# Mutating a nanobody against a Methylococcaceae PE domain-containing protein

The target is a PE domain-containing protein from Methylococcaceae, or possibly one domain of it.

Target sequence: MNADPQQIVVLVDARTAAIEELDDSILMETAGVAMALDKLRESLDQVAAHLDNREFEKASHVGYQDVAHNFVFVQRTLAGLQTAVHQKEALISSIAEAAHAAYEDVAPHVERRMQSAVKKSGVPVTHDNLD

Starting nanobody, numbered sequentially rather than by an antibody scheme: QVQLQESGGGLVQPGGSLRLSCAASGFTINNYIMSWVRQAPGEGREWVSSIFVSSGDTWYADSVKGRFTIARDNVKNTLYLLMDSLKSDDTAVYYCAKMPWKYRPNPRTYWGQGTQVTVSS

In silico complex, binder last:
Amino acid sequence: MNADPQQIVVLVDARTAAIEELDDSILMETAGVAMALDKLRESLDQVAAHLDNREFEKASHVGYQDVAHNFVFVQRTLAGLQTAVHQKEALISSIAEAAHAAYEDVAPHVERRMQSAVKKSGVPVTHDNLD
Amino acid sequence: QVQLQESGGGLVQPGGSLRLSCAASGFTINNYIMSWVRQAPGEGREWVSSIFVSSGDTWYADSVKGRFTIARDNVKNTLYLLMDSLKSDDTAVYYCAKMPWKYRPNPRTYWGQGTQVTVSS
């Protein structure tokens, strides 16, 4: 990362847009989890209704066909959400690293300019008079 | 190549109705979950409704249940949102979205460019 402030702004803008795209993905993955949970709840309600009516073979059929399938559906949608959240966390960390690196590039130049300004004023630049 | 084009937005009075359309190209909608998402000025995006196109199963946000209906026409490869009893809180840009249901863990959501709905007296 060069110490050009305009290049730093462009980098931050590009990564901010990538975060917004991930936020859209997280919104949709969260909706997907909600839909999967709703399908699971619906099939569990069907099992409960059959049990209440003492329809034990029908309850077992729904359990093995629908409940098991919908549980896998929940697991898959939850994995998708976890992936999207992890990608966002990694991107945020990358932005923080880039910002820190850009600061480290700039800091020596600012220090040298401050020391130069002190020399012009006639105050000796020593560790003691910088404190 | 995947394209989603929303239309049907406009200005409507409270209590009015609109039908939004989303024409899909580059894929057939039958294999996917299709969704409507809206964004009011200065706010984040809010999920509105989804349909499992192949089964016809539908889902709605609590804020729109009983007022909005998601539908599809597989022949025209088009998704619809029928909006009734519109309120000022429904004012937003409405986006159509395609969820890549078949392929986890690397899903990609594709978005349209949106259509503006304004509910104002």
């Amino acid at each position: 990362m060069n110490a050009d402030p305009q290049q730093i702004v462009v980098l931050v803008d590009a990564r901010t847009a990538a975060i917004e795209e991930l936020d859209d993905s997280i919104l949709m993955e969260t909706a997907g989890v909600a839909m999967a949970l709703d399908k699971l709840r619906e099939s569990l309600d069907q099992v409960a209704a059959h049990l209440d009516n003492r329809e034990f073979e029908k309850a077992s059929h729904v359990g093995y066909q629908d409940v098991a399938h919908n549980f896998v559906f929940v697991q898959r949608t939850l994995a998708g959400l976890q992936t999207a959240v992890h990608q966002k966390e990694a991107l945020i960390s990358s932005i923080a690293e880039a910002a820190h690196a850009a600061y480290e590039d700039v800091a020596p130049h600012v220090e040298r300019r401050m020391q130069s300004a002190v020399k012009k004023s006639g105050v000796p630049v020593t560790h003691d008079n910088l404190d | 190549q995947v394209q989603l084009q929303e239309s049907g937005g406009g200005l409507v009075q409270p209590g009015g109705s609109l039908r939004l359309s989303c024409a899909a190209s580059g894929f057939t909608i039958n294999n996917y979950i299709m969704s409507w998402v809206r964004q009011a000025p200065g706010e984040g995006r809010e999920w509105v409704s989804s349909i499992f196109v192949s089964s016809g199963d539908t889902w709605y946000a609590d804020s729109v249940k009983g007022r909005f209906t998601i539908a599809r026409d597989n022949v025209k490869n088009t998704l619809y949102l029928l909006m009734d009893s519109l309120k000022s809180d429904d004012t937003a840009v409405y986006y159509c979205a395609k969820m890549p249901w078949k392929y986890r863990p690397n899903p990609r959501t594709y978005w349209g460019q949106g259509t503006q709905v304004t509910v104002s007296s």

All structures and binding outcomes here are computed predictions, and none has been checked by experiment.

## The CDR loops around target Phe73 and Glu29

The first step is F52Y, in CDR2 of the binder, where Phe52 only grazes target Phe73. Should this mutation be made, recognition of the target is predicted to deteriorate. The variant has no reliably modelled pose, so its contacts cannot tell us why an added hydroxyl is unwelcome. The starting design remains the parent sequence, on which the next mutation is made.

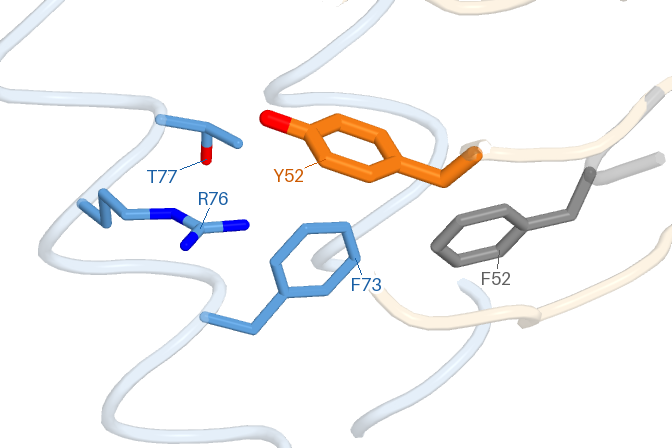
F52Y is shown with the old side chain in gray, the new one in orange, and target Phe73, Arg76 and Thr77 in blue. Dashes in these pictures mark polar contacts in a single prediction; the discussion ignores those that don't recur across predictions.

P107D puts an acid in place of binder Pro107, a CDR3 residue in faint contact with target Glu29. Under P107D, predicted binding is about the same. This variant cannot be placed on the target with confidence either, which leaves the role of the aspartate unknown. The parent sequence keeps Pro107.

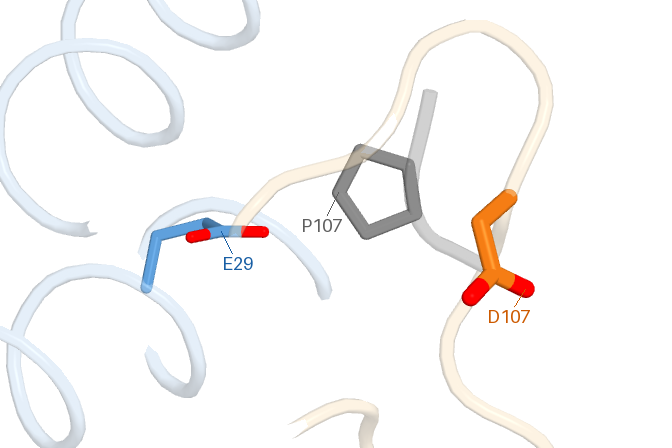
P107D is shown near target Glu29, with the variant laid onto the parent's pose.

K102P changes Lys102, also in CDR3, which has no lasting contact with the target. In the prediction, this mutation seems to help binding. Pro102 rests against target Phe73, and its neighbour in the binder, Trp101, gains a hydrogen bond to target Glu29 along with packing against Glu29 and Gly32. Binder Ile33, meanwhile, eases away from target Met35. Proline restricts the backbone, so it may hold the loop in a shape that seats the tryptophan while offering its own ring to the phenylalanine. K102P joins the parent sequence.

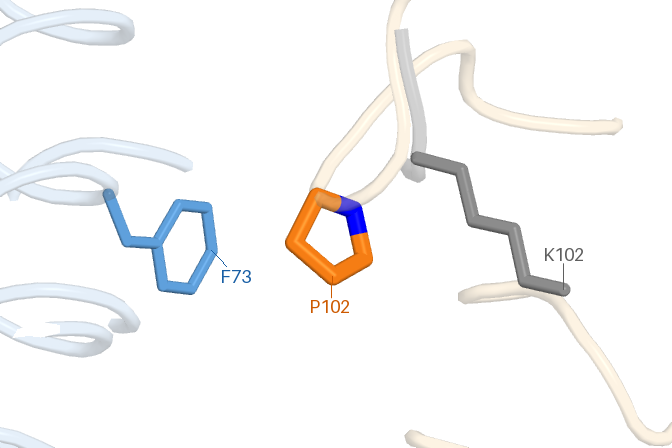
K102P is shown beside target Phe73, with the old binder laid onto the new pose.

I33T moves to CDR1, where Ile33 now lies lightly against target Met35 and Phe73. The variant's predicted affinity is lower than that of the parent sequence. Thr33 keeps only the faint contact with Met35, and the binder shifts on the target. A smaller, more polar side chain probably suits these two hydrophobic neighbours less well, so even a light contact may help set the pose. Ile33 stays.

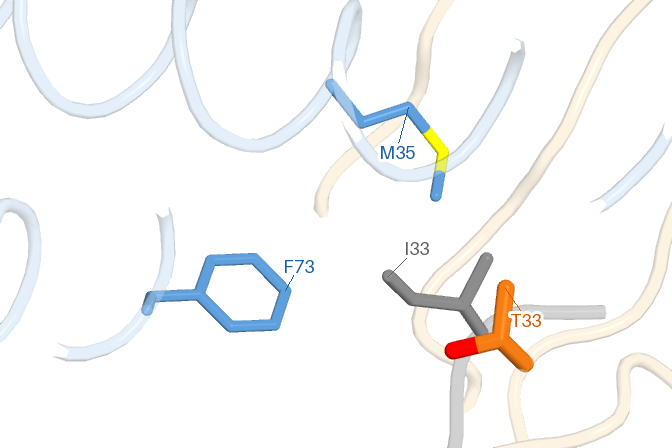
I33T is shown with target Met35 and Phe73.

## The surface formed by target Met28, Met35 and Phe73

W59V replaces CDR2 residue Trp59, which lies against target Met35 and Lys39 and forms a hydrogen bond with target Asp38. Should valine take its place, recognition is expected to deteriorate sharply. No dependable pose emerges, so the explanation has to come from what is removed. Tryptophan offers a broad face to the methionine and the lysine's carbon chain, plus a ring NH for the aspartate. A short valine has no such donor and probably cannot cover the same surface. The mutation is dropped.

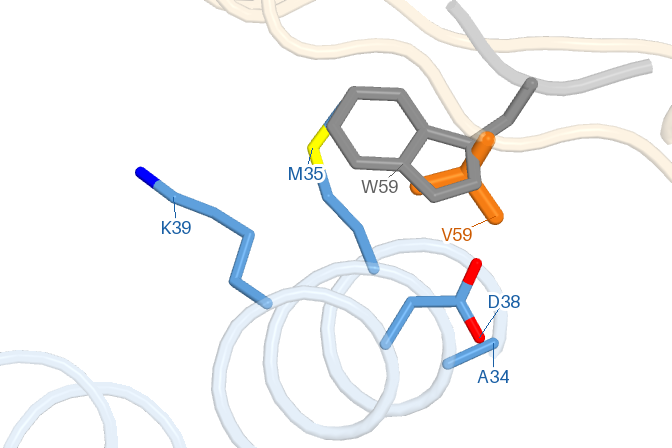
W59V is shown with target Ala34, Met35, Asp38 and Lys39.

P102L returns to the CDR3 proline that sits against target Phe73. Under P102L, modelled binding is worse. Leucine still packs against Phe73, but binder Trp101 loses its hydrogen bond to target Glu29 and its packing with target Met35. Hydrophobic contact at position 102 therefore appears insufficient by itself. Neither lysine nor leucine supports that hydrogen bond, which suggests that proline acts largely by shaping the loop around its neighbour. Pro102 is retained.

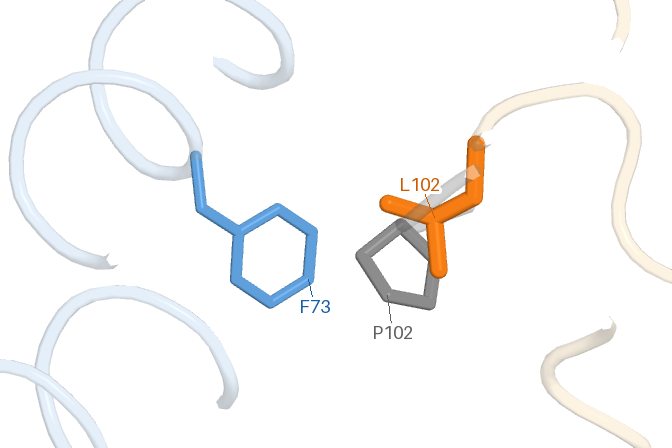
P102L is shown beside target Phe73.

S35M lengthens the binder's Ser35, a CDR1 residue that just reaches target Met28. This mutation seems to hurt computed binding. The new methionine does pack against Met28, and binder Ile33 regains its packing with target Met35. However, binder Val37 loses its hold on Met28, and binder Trp101 loses both its hydrogen bond and its packing with target Glu29. The extra bulk likely makes room for itself at the expense of existing interactions, so the parent sequence keeps serine.

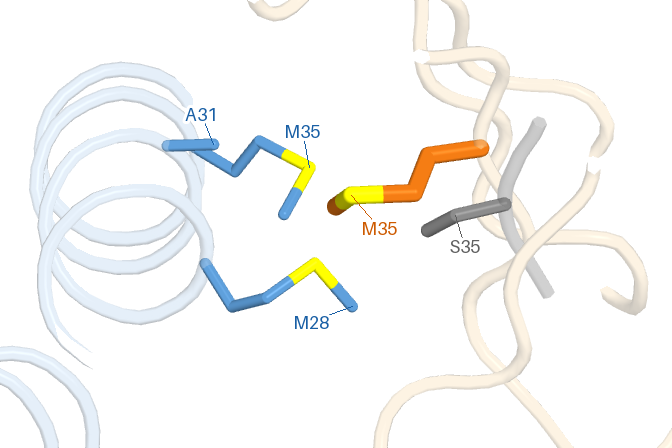
S35M in the binder is shown with target Met28, Ala31 and Met35.

W59Y exchanges one aromatic residue for another at the CDR2 position that covers target Met35 and Lys39 and bonds to Asp38. For this variant, predicted affinity is lower than the parent's. Its pose is too uncertain to read contacts from. The penalty is milder than with valine, perhaps because tyrosine preserves part of the flat surface, although its ring is smaller than tryptophan's and its donor points elsewhere. Trp59 stays.

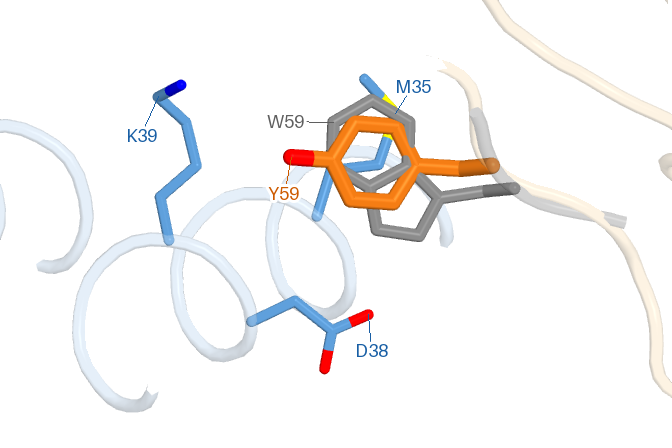
W59Y is shown with target Met35, Asp38 and Lys39.

S50W places a tryptophan at CDR2 position 50, where serine sits against target Met35. Should this mutation be made, the prediction is that recognition will deteriorate greatly. The variant finds no convincing placement on the target. Since a side chain as short as serine already reaches Met35, there is probably little space for a large ring system, though crowding remains an inference. Ser50 is kept.

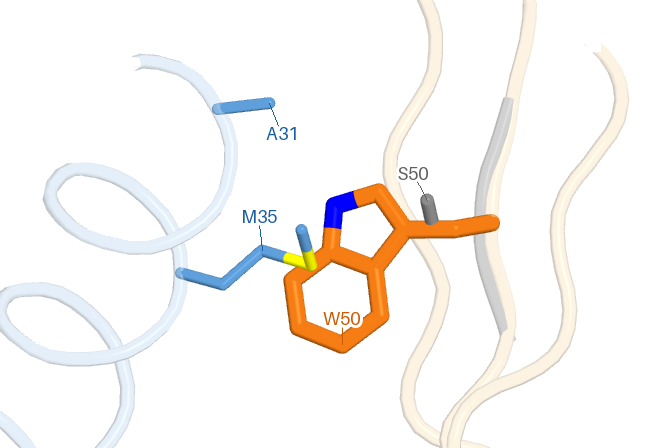
S50W is shown near target Ala31 and Met35, with the variant laid onto the parent's pose.

## CDR2 and CDR3 around target Lys39 and Arg76

F52E introduces a negative charge at binder Phe52, which makes no consistent contact with the target in the current parent sequence. Under F52E, predicted binding is better. Glu52 forms a salt bridge with target Lys39, a residue that also pairs with binder Asp57. The likely gain comes from trading an aromatic ring that offers the target little for a charge that complements it. Tyrosine, being neutral, could not supply this, so one unfavorable mutation need not rule out a position. F52E is carried forward alongside K102P.

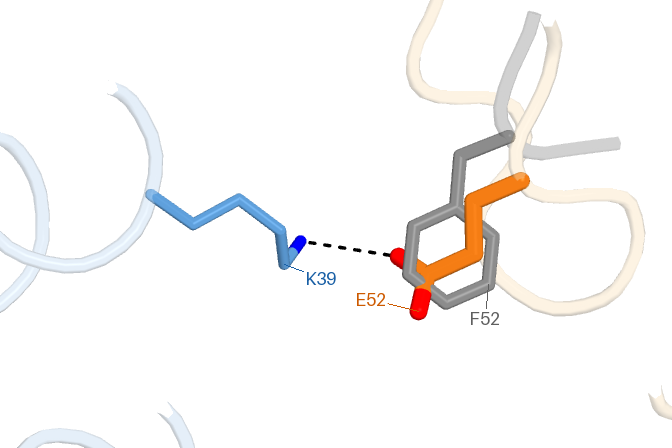
F52E is shown with target Lys39.

R104D reverses the charge of CDR3 residue Arg104, which brushes target Arg76. Judging by the computed result, the mutation seems to help binding. Asp104 makes a hydrogen bond with Arg76 that involves the backbone, and no salt bridge appears. Removing a positive charge from beside another may let the loop settle closer, with the acid perhaps adding some attraction at longer range. The parent sequence now holds F52E, K102P and R104D.

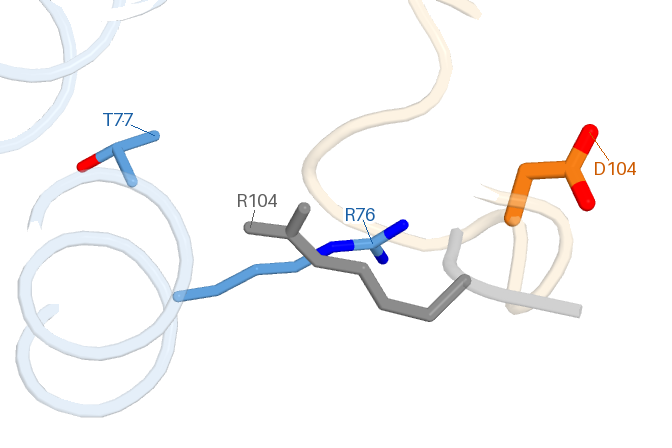
R104D is shown with target Arg76 and Thr77.

W101P puts a second proline next to binder Pro102. The residue it replaces, Trp101, donates a hydrogen bond to target Glu29 and nestles among target Gly32, Met35, Phe73, Arg76 and Thr77. The variant has lower modelled affinity than the parent sequence. Pro101 makes no stable contact with the target, and binder Trp47 comes away from target Met28. Binder Met99 and Tyr103 pick up packing with target Met35 and Val72 respectively, but apparently too little to compensate. Glycine has no side chain, so target Gly32 plausibly leaves a hollow that tryptophan fills and proline cannot. Trp101 remains.

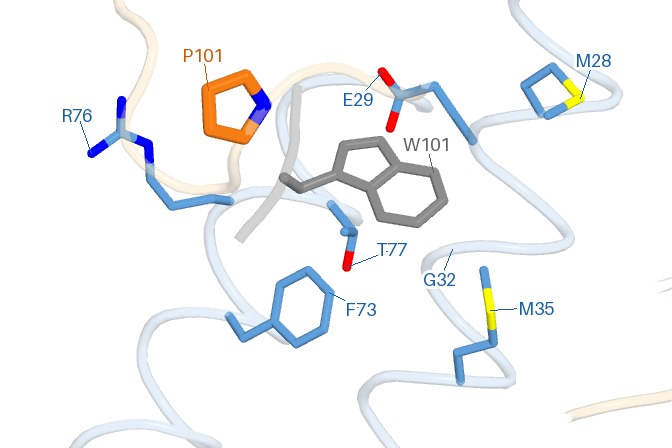
W101P is shown with target Met28, Glu29, Gly32, Met35, Phe73, Arg76 and Thr77.

S55F enlarges Ser55, a CDR2 residue at the edge of contact with target Lys39. Should phenylalanine go here, recognition is predicted to deteriorate severely. Phe55 finds no steady partner, and contacts change well beyond its own loop. Binder Trp47 loses its packing with target Met28, while binder Trp101 loses its bond to target Glu29 and its packing with Gly32. Binder Pro102 and Tyr103 come to rest on target Arg76. The ring may disturb CDR2 and with it the fit of the whole binding face, but the local contacts do not explain so large a loss. Ser55 stays.

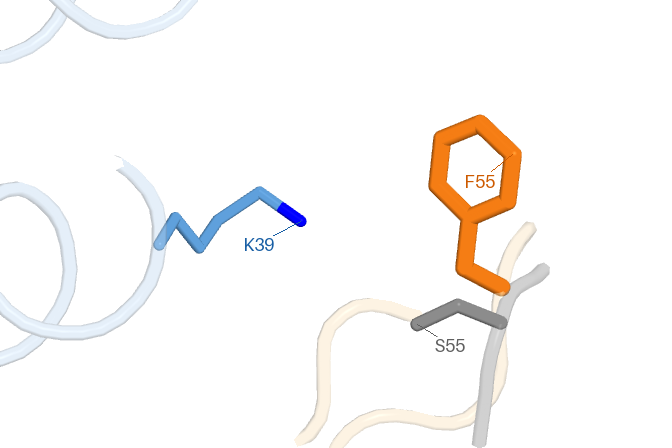
S55F is shown near target Lys39.

W59Y is now made in the parent sequence that carries Glu52 and Asp104, where Trp59 still spans target Met35 and Lys39 and bonds to Asp38. Under W59Y, computed binding is far worse. This time there is a pose to inspect: Tyr59 keeps the packing with Met35 and Lys39 but lacks the hydrogen bond to Asp38. Binder Trp47 and Pro102 also lose their packing with target Met28 and Phe73 respectively. Binder Asp57 no longer sits close to the like charge of target Glu42, yet that relief seems insufficient. Taken with the earlier steps at this position, the result suggests that both the shape of tryptophan and the placement of its donor matter. The mutation is again set aside.

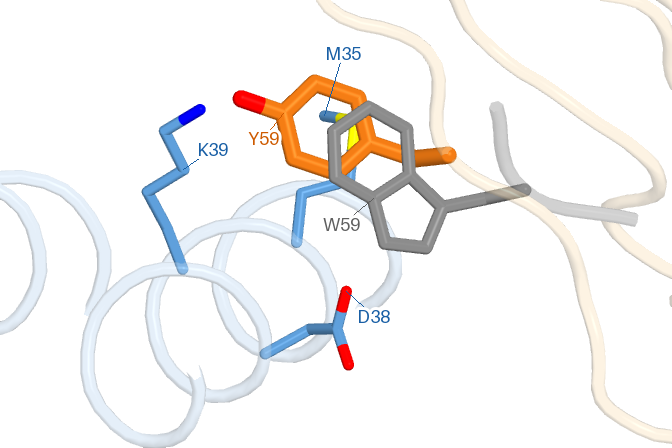
W59Y is shown in this later parent sequence with target Met35, Asp38 and Lys39.

P105Y alters CDR3 residue Pro105, which has only a glancing contact with target Arg76. This mutation seems to matter little for predicted binding. Tyr105 touches Arg76 just as lightly, suggesting a position on the rim where a larger side chain is tolerated but adds nothing. The parent sequence keeps Pro105.

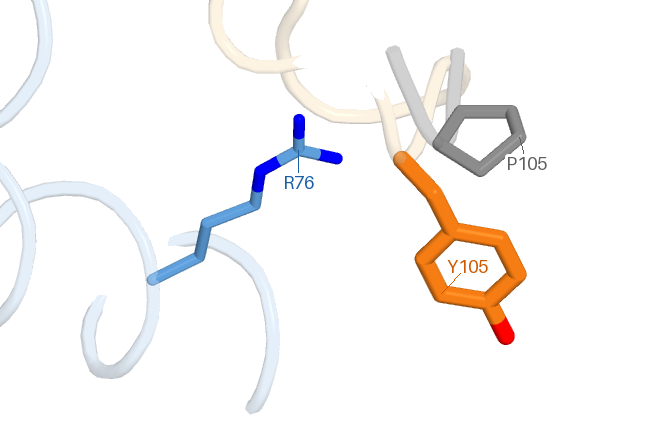
P105Y is shown with target Arg76.

## The interface as a whole

The best design overall combines F52E, K102P and R104D. Its predicted binding is far better than that of the starting nanobody, although confidence in the modelled interface is only moderate.

Final sequence: QVQLQESGGGLVQPGGSLRLSCAASGFTINNYIMSWVRQAPGEGREWVSSIEVSSGDTWYADSVKGRFTIARDNVKNTLYLLMDSLKSDDTAVYYCAKMPWPYDPNPRTYWGQGTQVTVSS

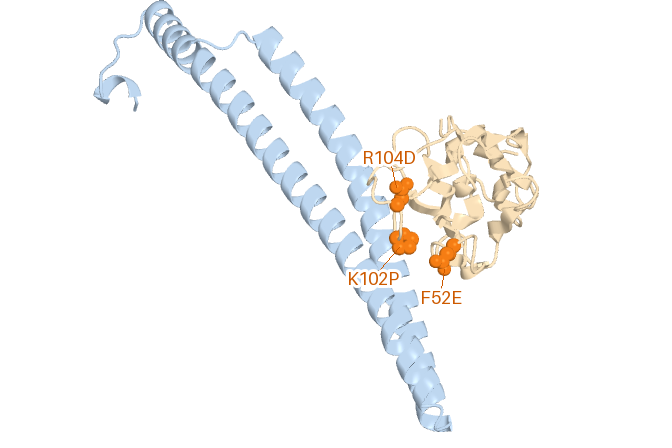
The whole final complex is shown with the target in pale blue, the binder in pale orange, and the side chains that differ from the start as orange spheres.

On this helical site, the predictions favor a binder that covers the hydrophobic surface of target Met28, Met35 and Phe73 while meeting the charged residues around it. Binder Trp59 and Trp101 do both, each combining broad packing with a hydrogen bond to a target acid, Asp38 and Glu29 respectively. Proline is preferred at position 102, probably because it positions Trp101, and isoleucine is preferred to threonine at position 33. Binder Val37, Trp47, Met99 and Trp111 gather around target Met28, binder Arg45 pairs with target Asp24, and binder Tyr103 bonds to target His69, though no step tests these positions.

Near the target's positive charges, the predictions favor acidic binder residues: Glu52 joins Asp57 at target Lys39, and Asp104 is preferred to arginine beside target Arg76. Positions 105 and 107 appear indifferent to the single mutation tried at each. The predictions argue against replacing Trp59 or Trp101, even with another aromatic residue in the case of Trp59, and against putting bulky side chains at binder positions 35, 50 and 55, where a small serine fares better.